# Engineering a nanobody against a DUF2795 protein

The target is a DUF2795 domain-containing protein from Streptomyces.

Target sequence: MYLPVGPVRRADRQDHQDSEETAMASISPIDLQKALKGAEYPASRDDLVTLARDNGADDTLVEKLADAPTDEFDGPNDVQKAVFGNE

Starting nanobody, numbered sequentially rather than by an antibody scheme: QVQLQESGGGLVQAGGSLRLSCAASGRTDSINIMGWFRQAPGKEREFVAAVFVGNGNTYNADSVKGRFTISRDNAKNTVSLQMNSLKPEDTAVYYCAAQVFSEYEPEFKWYWGQGTQVTVSS

The predicted pose of the binder on its target:
């Protein structure tokens, strides 16, 4: 039984034209709404990221929110536009 | 406050096409998103496609991208889902959904149709 295992890793993946599409396509507006339960607006991006993590949101959704170009949001519709409407 | 009525489901062979429609009635002027979800037996409900009413942008789940196209009628309160290249794994009950948002109620509300069965046989 043998398993020298290589260190490699990785890749690259893979590319991954499909990786960016998969990440976005796995998130629905309902997932975002659940992630932001309990938010009070106006809210900072950082506060919403923390809230989403505390609400158990998928890491992909949290990353998309953290990468939003706006650092403060006046309401949940503005957050939804930032996550979905930029594509 | 919003009622959704799906139509167009049925039995179709793999590789075939089907077009679903959904008409919204009631208090439709606050609808923010219209879209489709689906649920196969024993599985969780899965997002399929949505259109954002304000700008017309569409968003498709990865599993149906390139095969399904969501569109909204210019008359405003009807969305359709054109389903091409159907596979047996697309078999599910398809639900029309509408997200309503109003400045006077700061939470989104979701309304659902009763569902229409789509069965894709091999």
């Amino acid at each position: 039984m043998y398993l020298p295992v290589g260190p490699v890793r990785r890749a690259d993946r893979q590319d991954h034209q499909d990786s960016e599409e998969t990440a976005m396509a796995s998130i629905s507006p309902i997932d975002l709404q659940k992630a932001l339960k309990g938010a009070e607006y106006p809210a900072s991006r950082d506060d919403l990221v923390t809230l989403a993590r505390d609400n158990g949101a998928d890491d992909t959704l949290v990353e998309k929110l953290a990468d939003a170009p706006t650092d403060e949001f006046d309401g949940p519709n503005d957050v939804q536009k930032a996550v979905f409407g930029n594509e | 406050q919003v009622q959704l009525q799906e139509s167009g489901g049925g039995l179709v062979q793999a590789g075939g096409s089907l077009r679903l429609s959904c008409a919204a009635s009631g208090r439709t002027d606050s609808i923010n998103i219209m879209g489709w979800f689906r649920q196969a037996p024993g599985k969780e409900r899965e997002f399929v496609a949505a259109v954002f009413v304000g700008n017309g942008n569409t968003y498709n789940a990865d599993s149906v991208k390139g095969r399904f196209t969501i569109s909204r009628d210019n008359a405003k309160n009807t969305v359709s889902l054109q389903m091409n290249s159907l596979k047996p794994e697309d078999t599910a009950v398809y639900y029309c959904a509408a997200q309503v948002f109003s400045e006077y109620e700061p939470e989104f509300k979701w309304y659902w149709g009763q569902g229409t069965q789509v069965t894709v046989s091999s």

All structures and effects described here are computed predictions, with no laboratory measurement behind them.

## The CDR2 face and the patch around target Pro29

The first mutant is Tyr59Ile, in the binder's CDR2. The tyrosine rests against target Met24 and Phe84 and hydrogen-bonds to the backbone of target Ile27. The mutant is predicted to bind more tightly. Isoleucine keeps target Phe84 and trades the other contacts for target Pro29, suggesting that a compact aliphatic group between these rings is worth more than the hydrogen bond. This mutant becomes the parent, the design on which further mutations are made and judged.

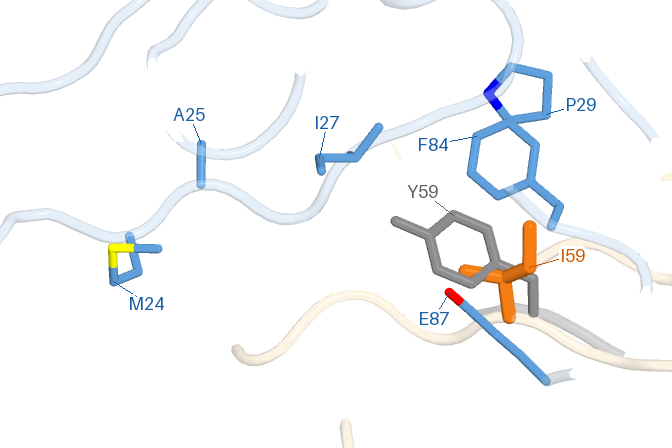
Tyr59Ile near target Met24, Ile27, Pro29 and Phe84, with the old side chain gray, the new one orange and target residues blue. Each close-up shows one of several predicted models, with close polar atoms joined by dashes; the text counts only contacts that most of the models share.

Phe52Leu/Glu107His alters CDR2 and CDR3 together. Binder Phe52 lies against target Gln80 and Phe84, while binder Glu107 only grazes target Gln33. The calculation strongly disfavors the pair. Leucine retains only target Phe84, and histidine makes no lasting contact. Losing the broad aromatic face is a plausible cause, but the two effects cannot be separated.

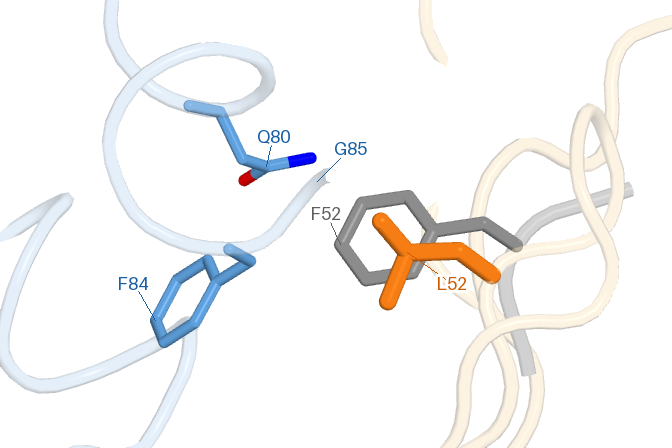
Phe52Leu beside target Gln80, Phe84 and Gly85.

In CDR1, Ile33His replaces a side chain that sits against target Pro29. The predicted effect is strongly negative. The mutant cannot be placed reliably on the target, so its contacts are uncertain. A polar imidazole may be a poor partner for the nonpolar proline ring.

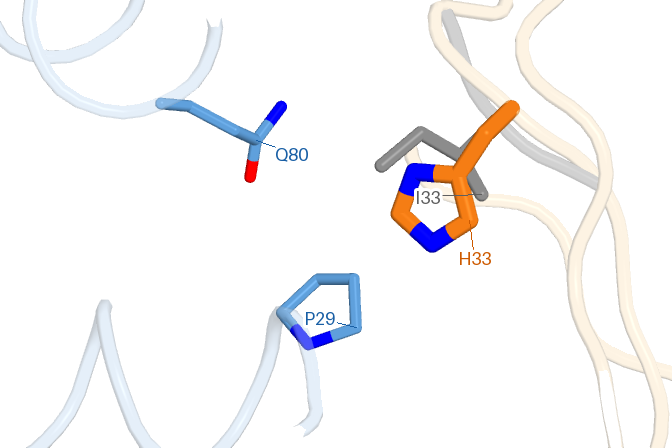
Ile33His, superimposed on the parent's pose, with target Pro29 and Gln80.

Ile59Leu moves the branch point of the side chain touching target Pro29 and Phe84. Predicted binding is essentially unchanged, and the parent keeps isoleucine. Leucine reaches the same partners, and binder Phe52 picks up target Asn86. Aliphatic character seems to matter more here than exact shape.

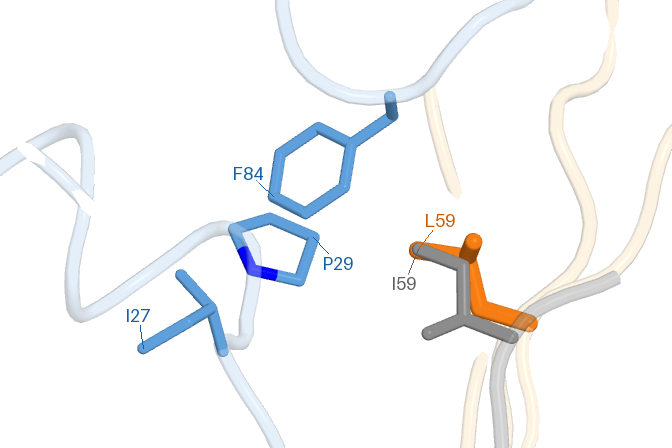
Ile59Leu among target Ile27, Pro29 and Phe84.

Trp110Tyr changes a CDR3 residue that covers target Pro29 and Ile30 and hydrogen-bonds to target Gln33. The mutant comes out behind in the prediction. Tyrosine holds on to target Ile30 alone. The larger indole probably suits this site because it can span the nonpolar patch while offering its NH to the neighboring glutamine.

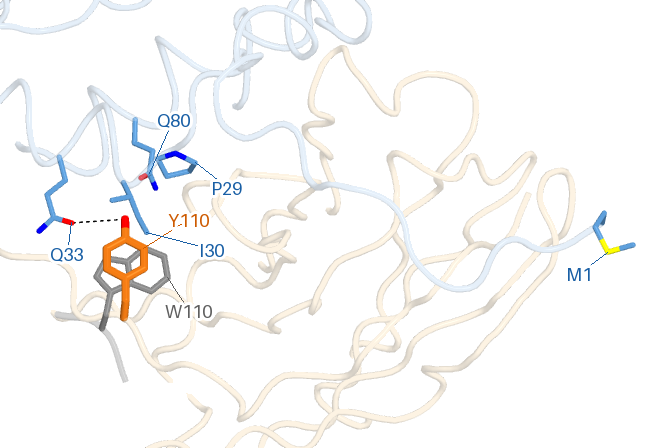
Trp110Tyr with target Pro29, Ile30 and Gln33.

Asn55Ile falls at a CDR2 position that has no persistent contact with the target in this parent. Binding is predicted to be weaker. Isoleucine finds no partner either, and the binder settles in a different pose. Direct contacts do not explain the loss, though a β-branched residue might distort this glycine-flanked turn.

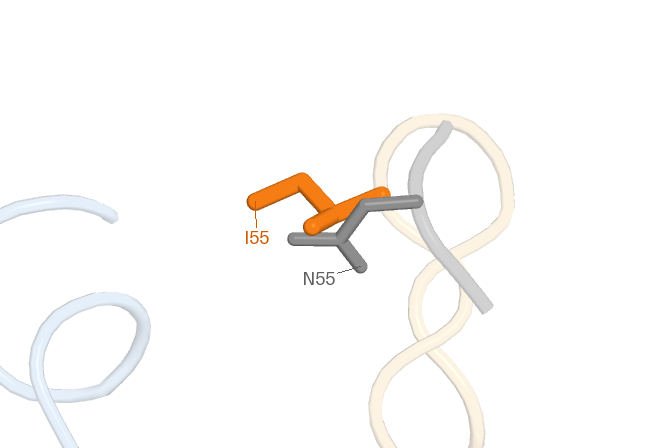
Asn55Ile, with the parent superimposed on the new pose and no target residue near enough to draw.

Phe52Tyr adds a hydroxyl to the ring that meets target Gln80 and Phe84. The calculation disfavors it. Tyrosine lies against target Lys81 and Gly85 instead, and binder Ile59 loses target Pro29. Accommodating the hydroxyl appears to draw the ring out of its seat and loosen the packing nearby.

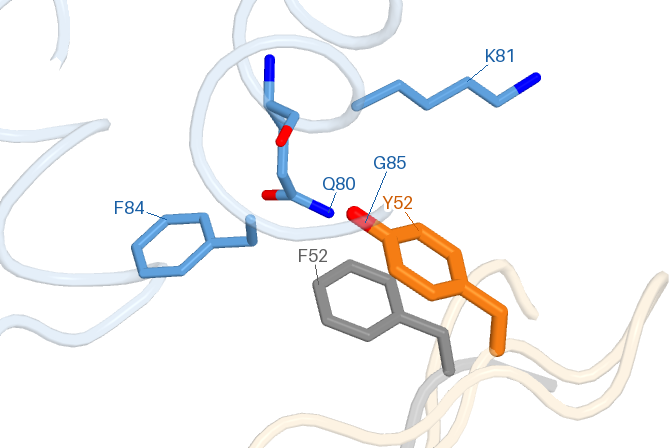
Phe52Tyr with target Gln80, Lys81, Phe84 and Gly85.

## The loops facing target Pro76 to Asn86

Pro106Gln replaces a CDR3 proline that just brushes target Pro76. The mutant comes out ahead in the prediction and becomes the parent, carrying Tyr59Ile/Pro106Gln. Glutamine lightly touches target Asp74, Gly75 and Pro76, while the backbone of binder Phe108 loses its hydrogen bond to target Gln33. Such faint contacts hardly account for the gain. Releasing proline's backbone constraint may let the loop settle more comfortably.

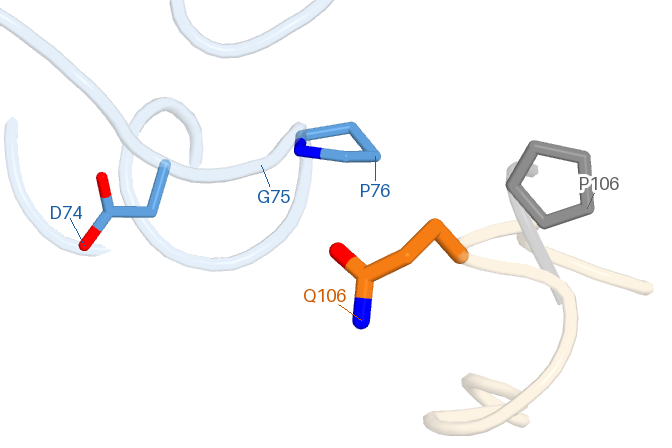
Pro106Gln near target Asp74, Gly75 and Pro76, with the earlier binder superimposed on the new pose.

Gly54Asp/Asn55Asp puts adjacent negative charges into CDR2. Binder Gly54 has no stable partner, whereas in this parent binder Asn55 touches and hydrogen-bonds to target Asn86. The predicted effect is neutral, so neither mutation is kept. Both aspartates form salt bridges with target Lys81, and the pose moves: binder Phe47 gains target Pro29, binder Phe52 gains target Lys81, and binder Phe108 recovers its backbone hydrogen bond. However, binder Phe101 leaves target Asn77, and the gains and losses may simply cancel.

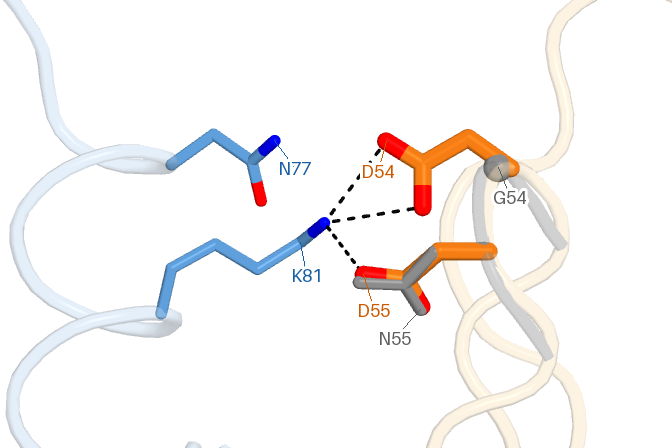
Gly54Asp/Asn55Asp near target Asn77 and Lys81, with the parent superimposed on the new pose.

Asn32Thr/Lys109Thr changes a CDR1 asparagine that hydrogen-bonds to target Asn77, along with a CDR3 lysine that does not engage the target. The mutant finishes level with the parent in the prediction and is set aside. Binder Thr32 only skims target Asn77 and Gln80, and binder Thr109 remains unengaged. Either the hydrogen bond is worth little in this setting or the second mutation offsets its loss.

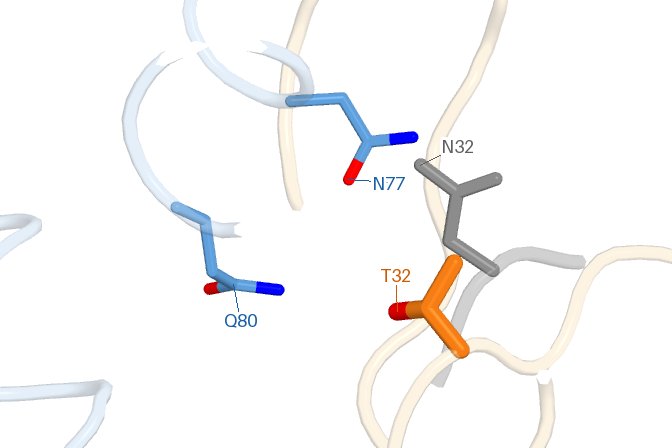
Asn32Thr beside target Asn77 and Gln80.

Phe108Tyr modifies a CDR3 ring nestled among target Gln33, Pro76, Asn77 and Gln80. The mutant is predicted to bind much more weakly. Tyrosine adds hydrogen bonds to target Gln80 and the backbone of target Pro76, but no longer lies against target Asn77. A hydroxyl needs room and must shed water to enter an interface, and those costs probably exceed what the new bonds repay. Polar surroundings do not necessarily call for a polar side chain.

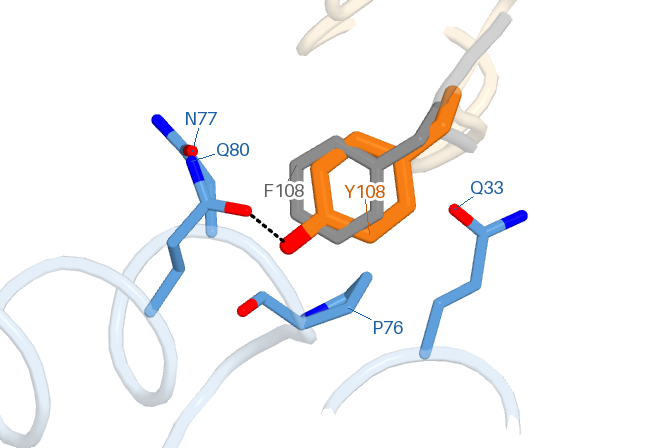
Phe108Tyr among target Gln33, Pro76, Asn77 and Gln80.

Asn55Asp, now made alone, converts the amide bonded to target Asn86 into a carboxylate. The calculation shows no clear preference, and asparagine stays. Aspartate has no consistent partner, while binder Asn57 gains a hydrogen bond to the backbone of target Phe84. The original contact seems dispensable or easily replaced, and position 55 appears to tolerate a small polar residue better than isoleucine.

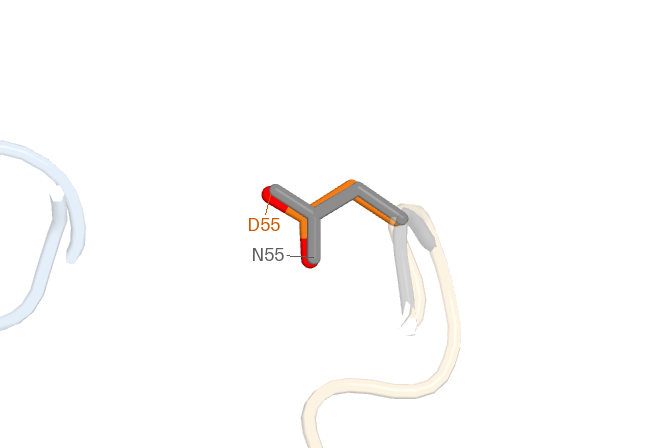
Asn55Asp, with the parent superimposed on the new pose and no target residue within drawing range.

Phe101Ser removes a CDR3 ring that leans on target Pro76 and Asn77. The mutant falls far behind in the prediction. Serine makes no lasting contact, and the loop's interactions rearrange. Binder Gln106 hydrogen-bonds to the backbone of target Tyr41, and binder Phe108 exchanges its packing against target Gln33 for a backbone hydrogen bond. These polar links apparently cannot replace a ring covering the start of the target helix.

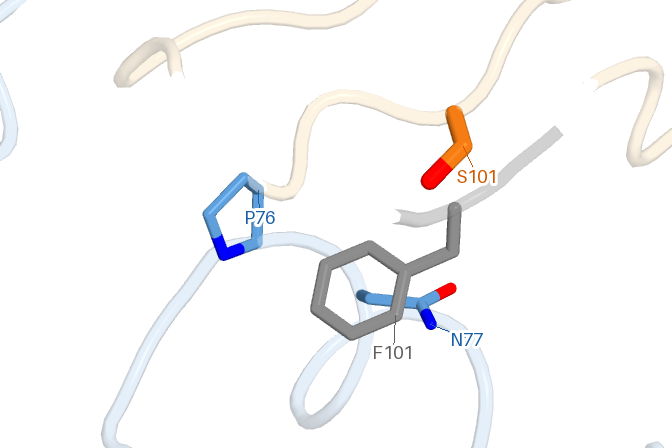
Phe101Ser opposite target Pro76 and Asn77.

Asn32Thr/Glu105Arg again replaces the hydrogen-bond partner of target Asn77, this time with a charge reversal at a CDR3 position that has no regular contact. Predicted binding stays about the same, and the parent is retained. Threonine grazes target Asn77 and Gln80, and arginine finds no stable partner. A neutral pair can reflect either two harmless mutations or two opposing effects.

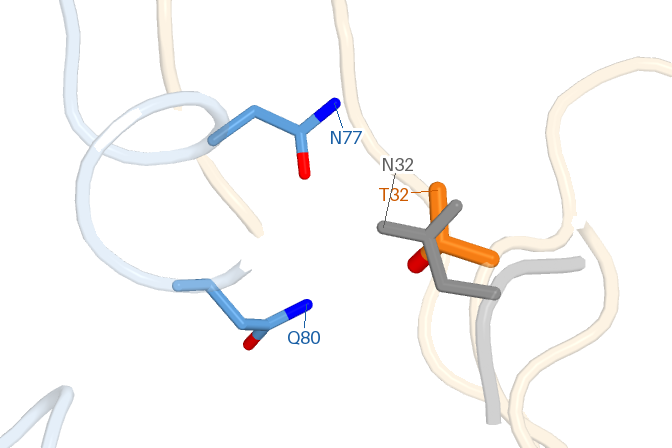
Asn32Thr with target Asn77 and Gln80.

Gly54Asp/Glu105Arg changes two binder residues, neither of which holds a contact with the target. The predicted effect is positive, and both mutations join the parent. Aspartate forms a salt bridge with target Lys81, while arginine still has no partner. Binder Phe47 also gains target Pro29, and binder Asn57 hydrogen-bonds to target Asn86. The salt bridge is an attractive explanation, but neither mutation is tested alone and each has appeared in a neutral pair, so the credit belongs to the combination.

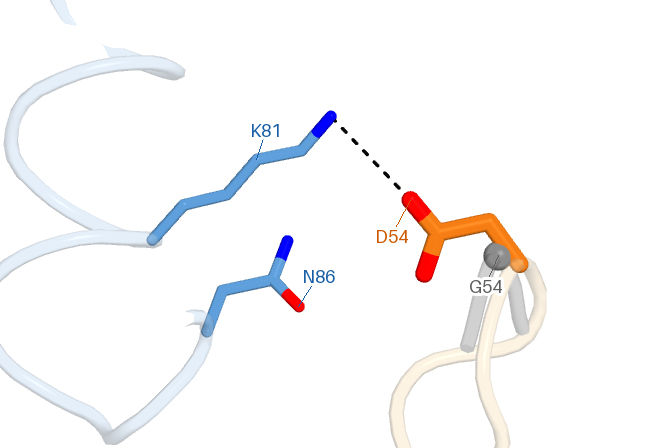
Gly54Asp near target Lys81 and Asn86.

## The contacts at target Asn77

Asn32Thr is made by itself in the new parent, where the asparagine still hydrogen-bonds to target Asn77. The mutant is predicted to bind more weakly. Threonine merely brushes target Gln80, and binder Asn57 loses its bond to target Asn86, although binder Asp62 and the backbone of binder Asn60 gain hydrogen bonds to target Ser26. Threonine is probably too short to replace the amide. Its neutral showing in the double mutants suggests that the accompanying mutations masked this cost, or that the cost depends on the parent.

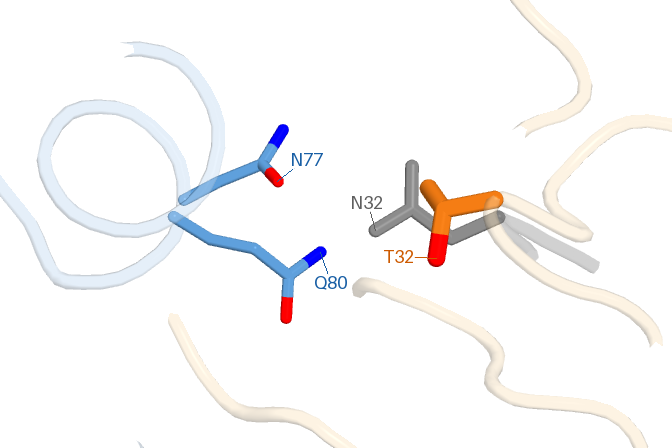
Asn32Thr facing target Asn77 and Gln80.

Phe101Asn puts a small amide in place of the ring, which in this parent rests on target Asn77. The mutant is heavily disfavored by the calculation. The new asparagine makes no sustained contact. Binder Ile33 gains target Gln80 and the backbone of binder Phe108 bonds to target Gln33, but neither seems to make up for the missing aromatic surface.

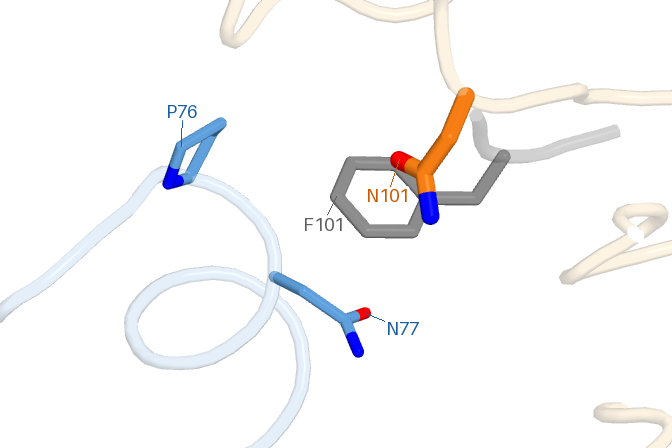
Phe101Asn beside target Pro76 and Asn77.

Phe101Glu substitutes a longer, charged side chain for the same ring against target Asn77. The predicted effect is large and negative. Glutamate scarcely reaches that residue, and binder Asn32 loses its hydrogen bond to it, while binder Ile33 and Phe108 gain the same contacts as in the preceding mutant. Serine, asparagine and glutamate together point to a need for a broad nonpolar face at position 101.

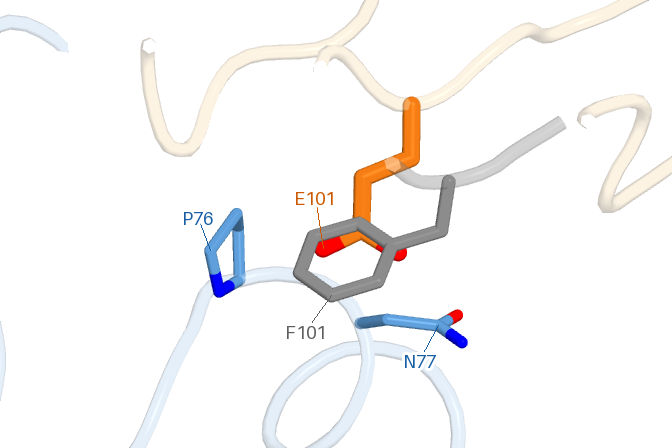
Phe101Glu beside target Pro76 and Asn77.

## The interface as a whole

The best design carries Gly54Asp/Tyr59Ile/Glu105Arg/Pro106Gln. It comes out far ahead of the starting nanobody in the prediction, and its interface is modelled with confidence.

Final sequence: QVQLQESGGGLVQAGGSLRLSCAASGRTDSINIMGWFRQAPGKEREFVAAVFVDNGNTINADSVKGRFTISRDNAKNTVSLQMNSLKPEDTAVYYCAAQVFSEYRQEFKWYWGQGTQVTVSS

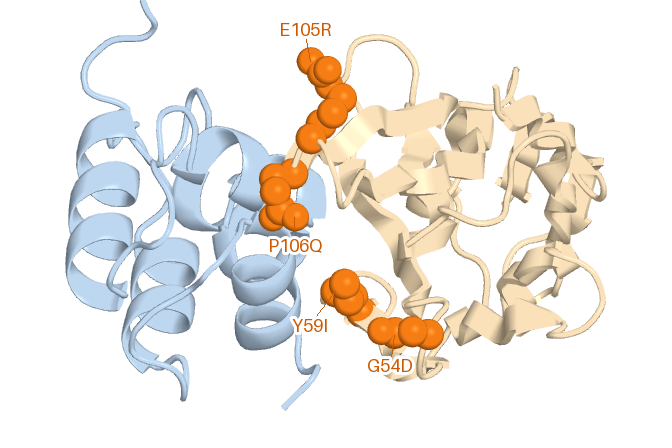
The final complex, with the target pale blue, the binder pale orange and the side chains that differ from the start as orange spheres.

The predictions favor a binder that covers two helical regions of this target with hydrophobic side chains. Around target Ser28, Pro29 and Ile30, that cover comes from binder Ile33 and Trp110, supported by the untested framework residues Phe37, Phe47 and Trp112. Binder position 59 bridges target Pro29 and Phe84 and is best aliphatic, with isoleucine and leucine about equal. Along the helix from target Pro76 to Phe84, the calculation prefers phenylalanine at binder positions 52, 101 and 108 over every replacement tried.

Polar contacts complete the modelled interface. Binder Asn32 bonds to target Asn77, binder Gln99 to target Gln80, and binder Asn55 and Asn57 to target Asn86. Glutamine is favored over proline at binder position 106, and binder Asp54, facing target Lys81, is favored in combination with binder Arg105.

The predictions argue against a polar residue at binder position 101, histidine at 33, a smaller ring at 110, an added hydroxyl at 52 or 108, isoleucine at 55 and, in the final background, threonine at 32. On this target, they generally favor preserving close nonpolar packing over trading it for extra hydrogen bonds.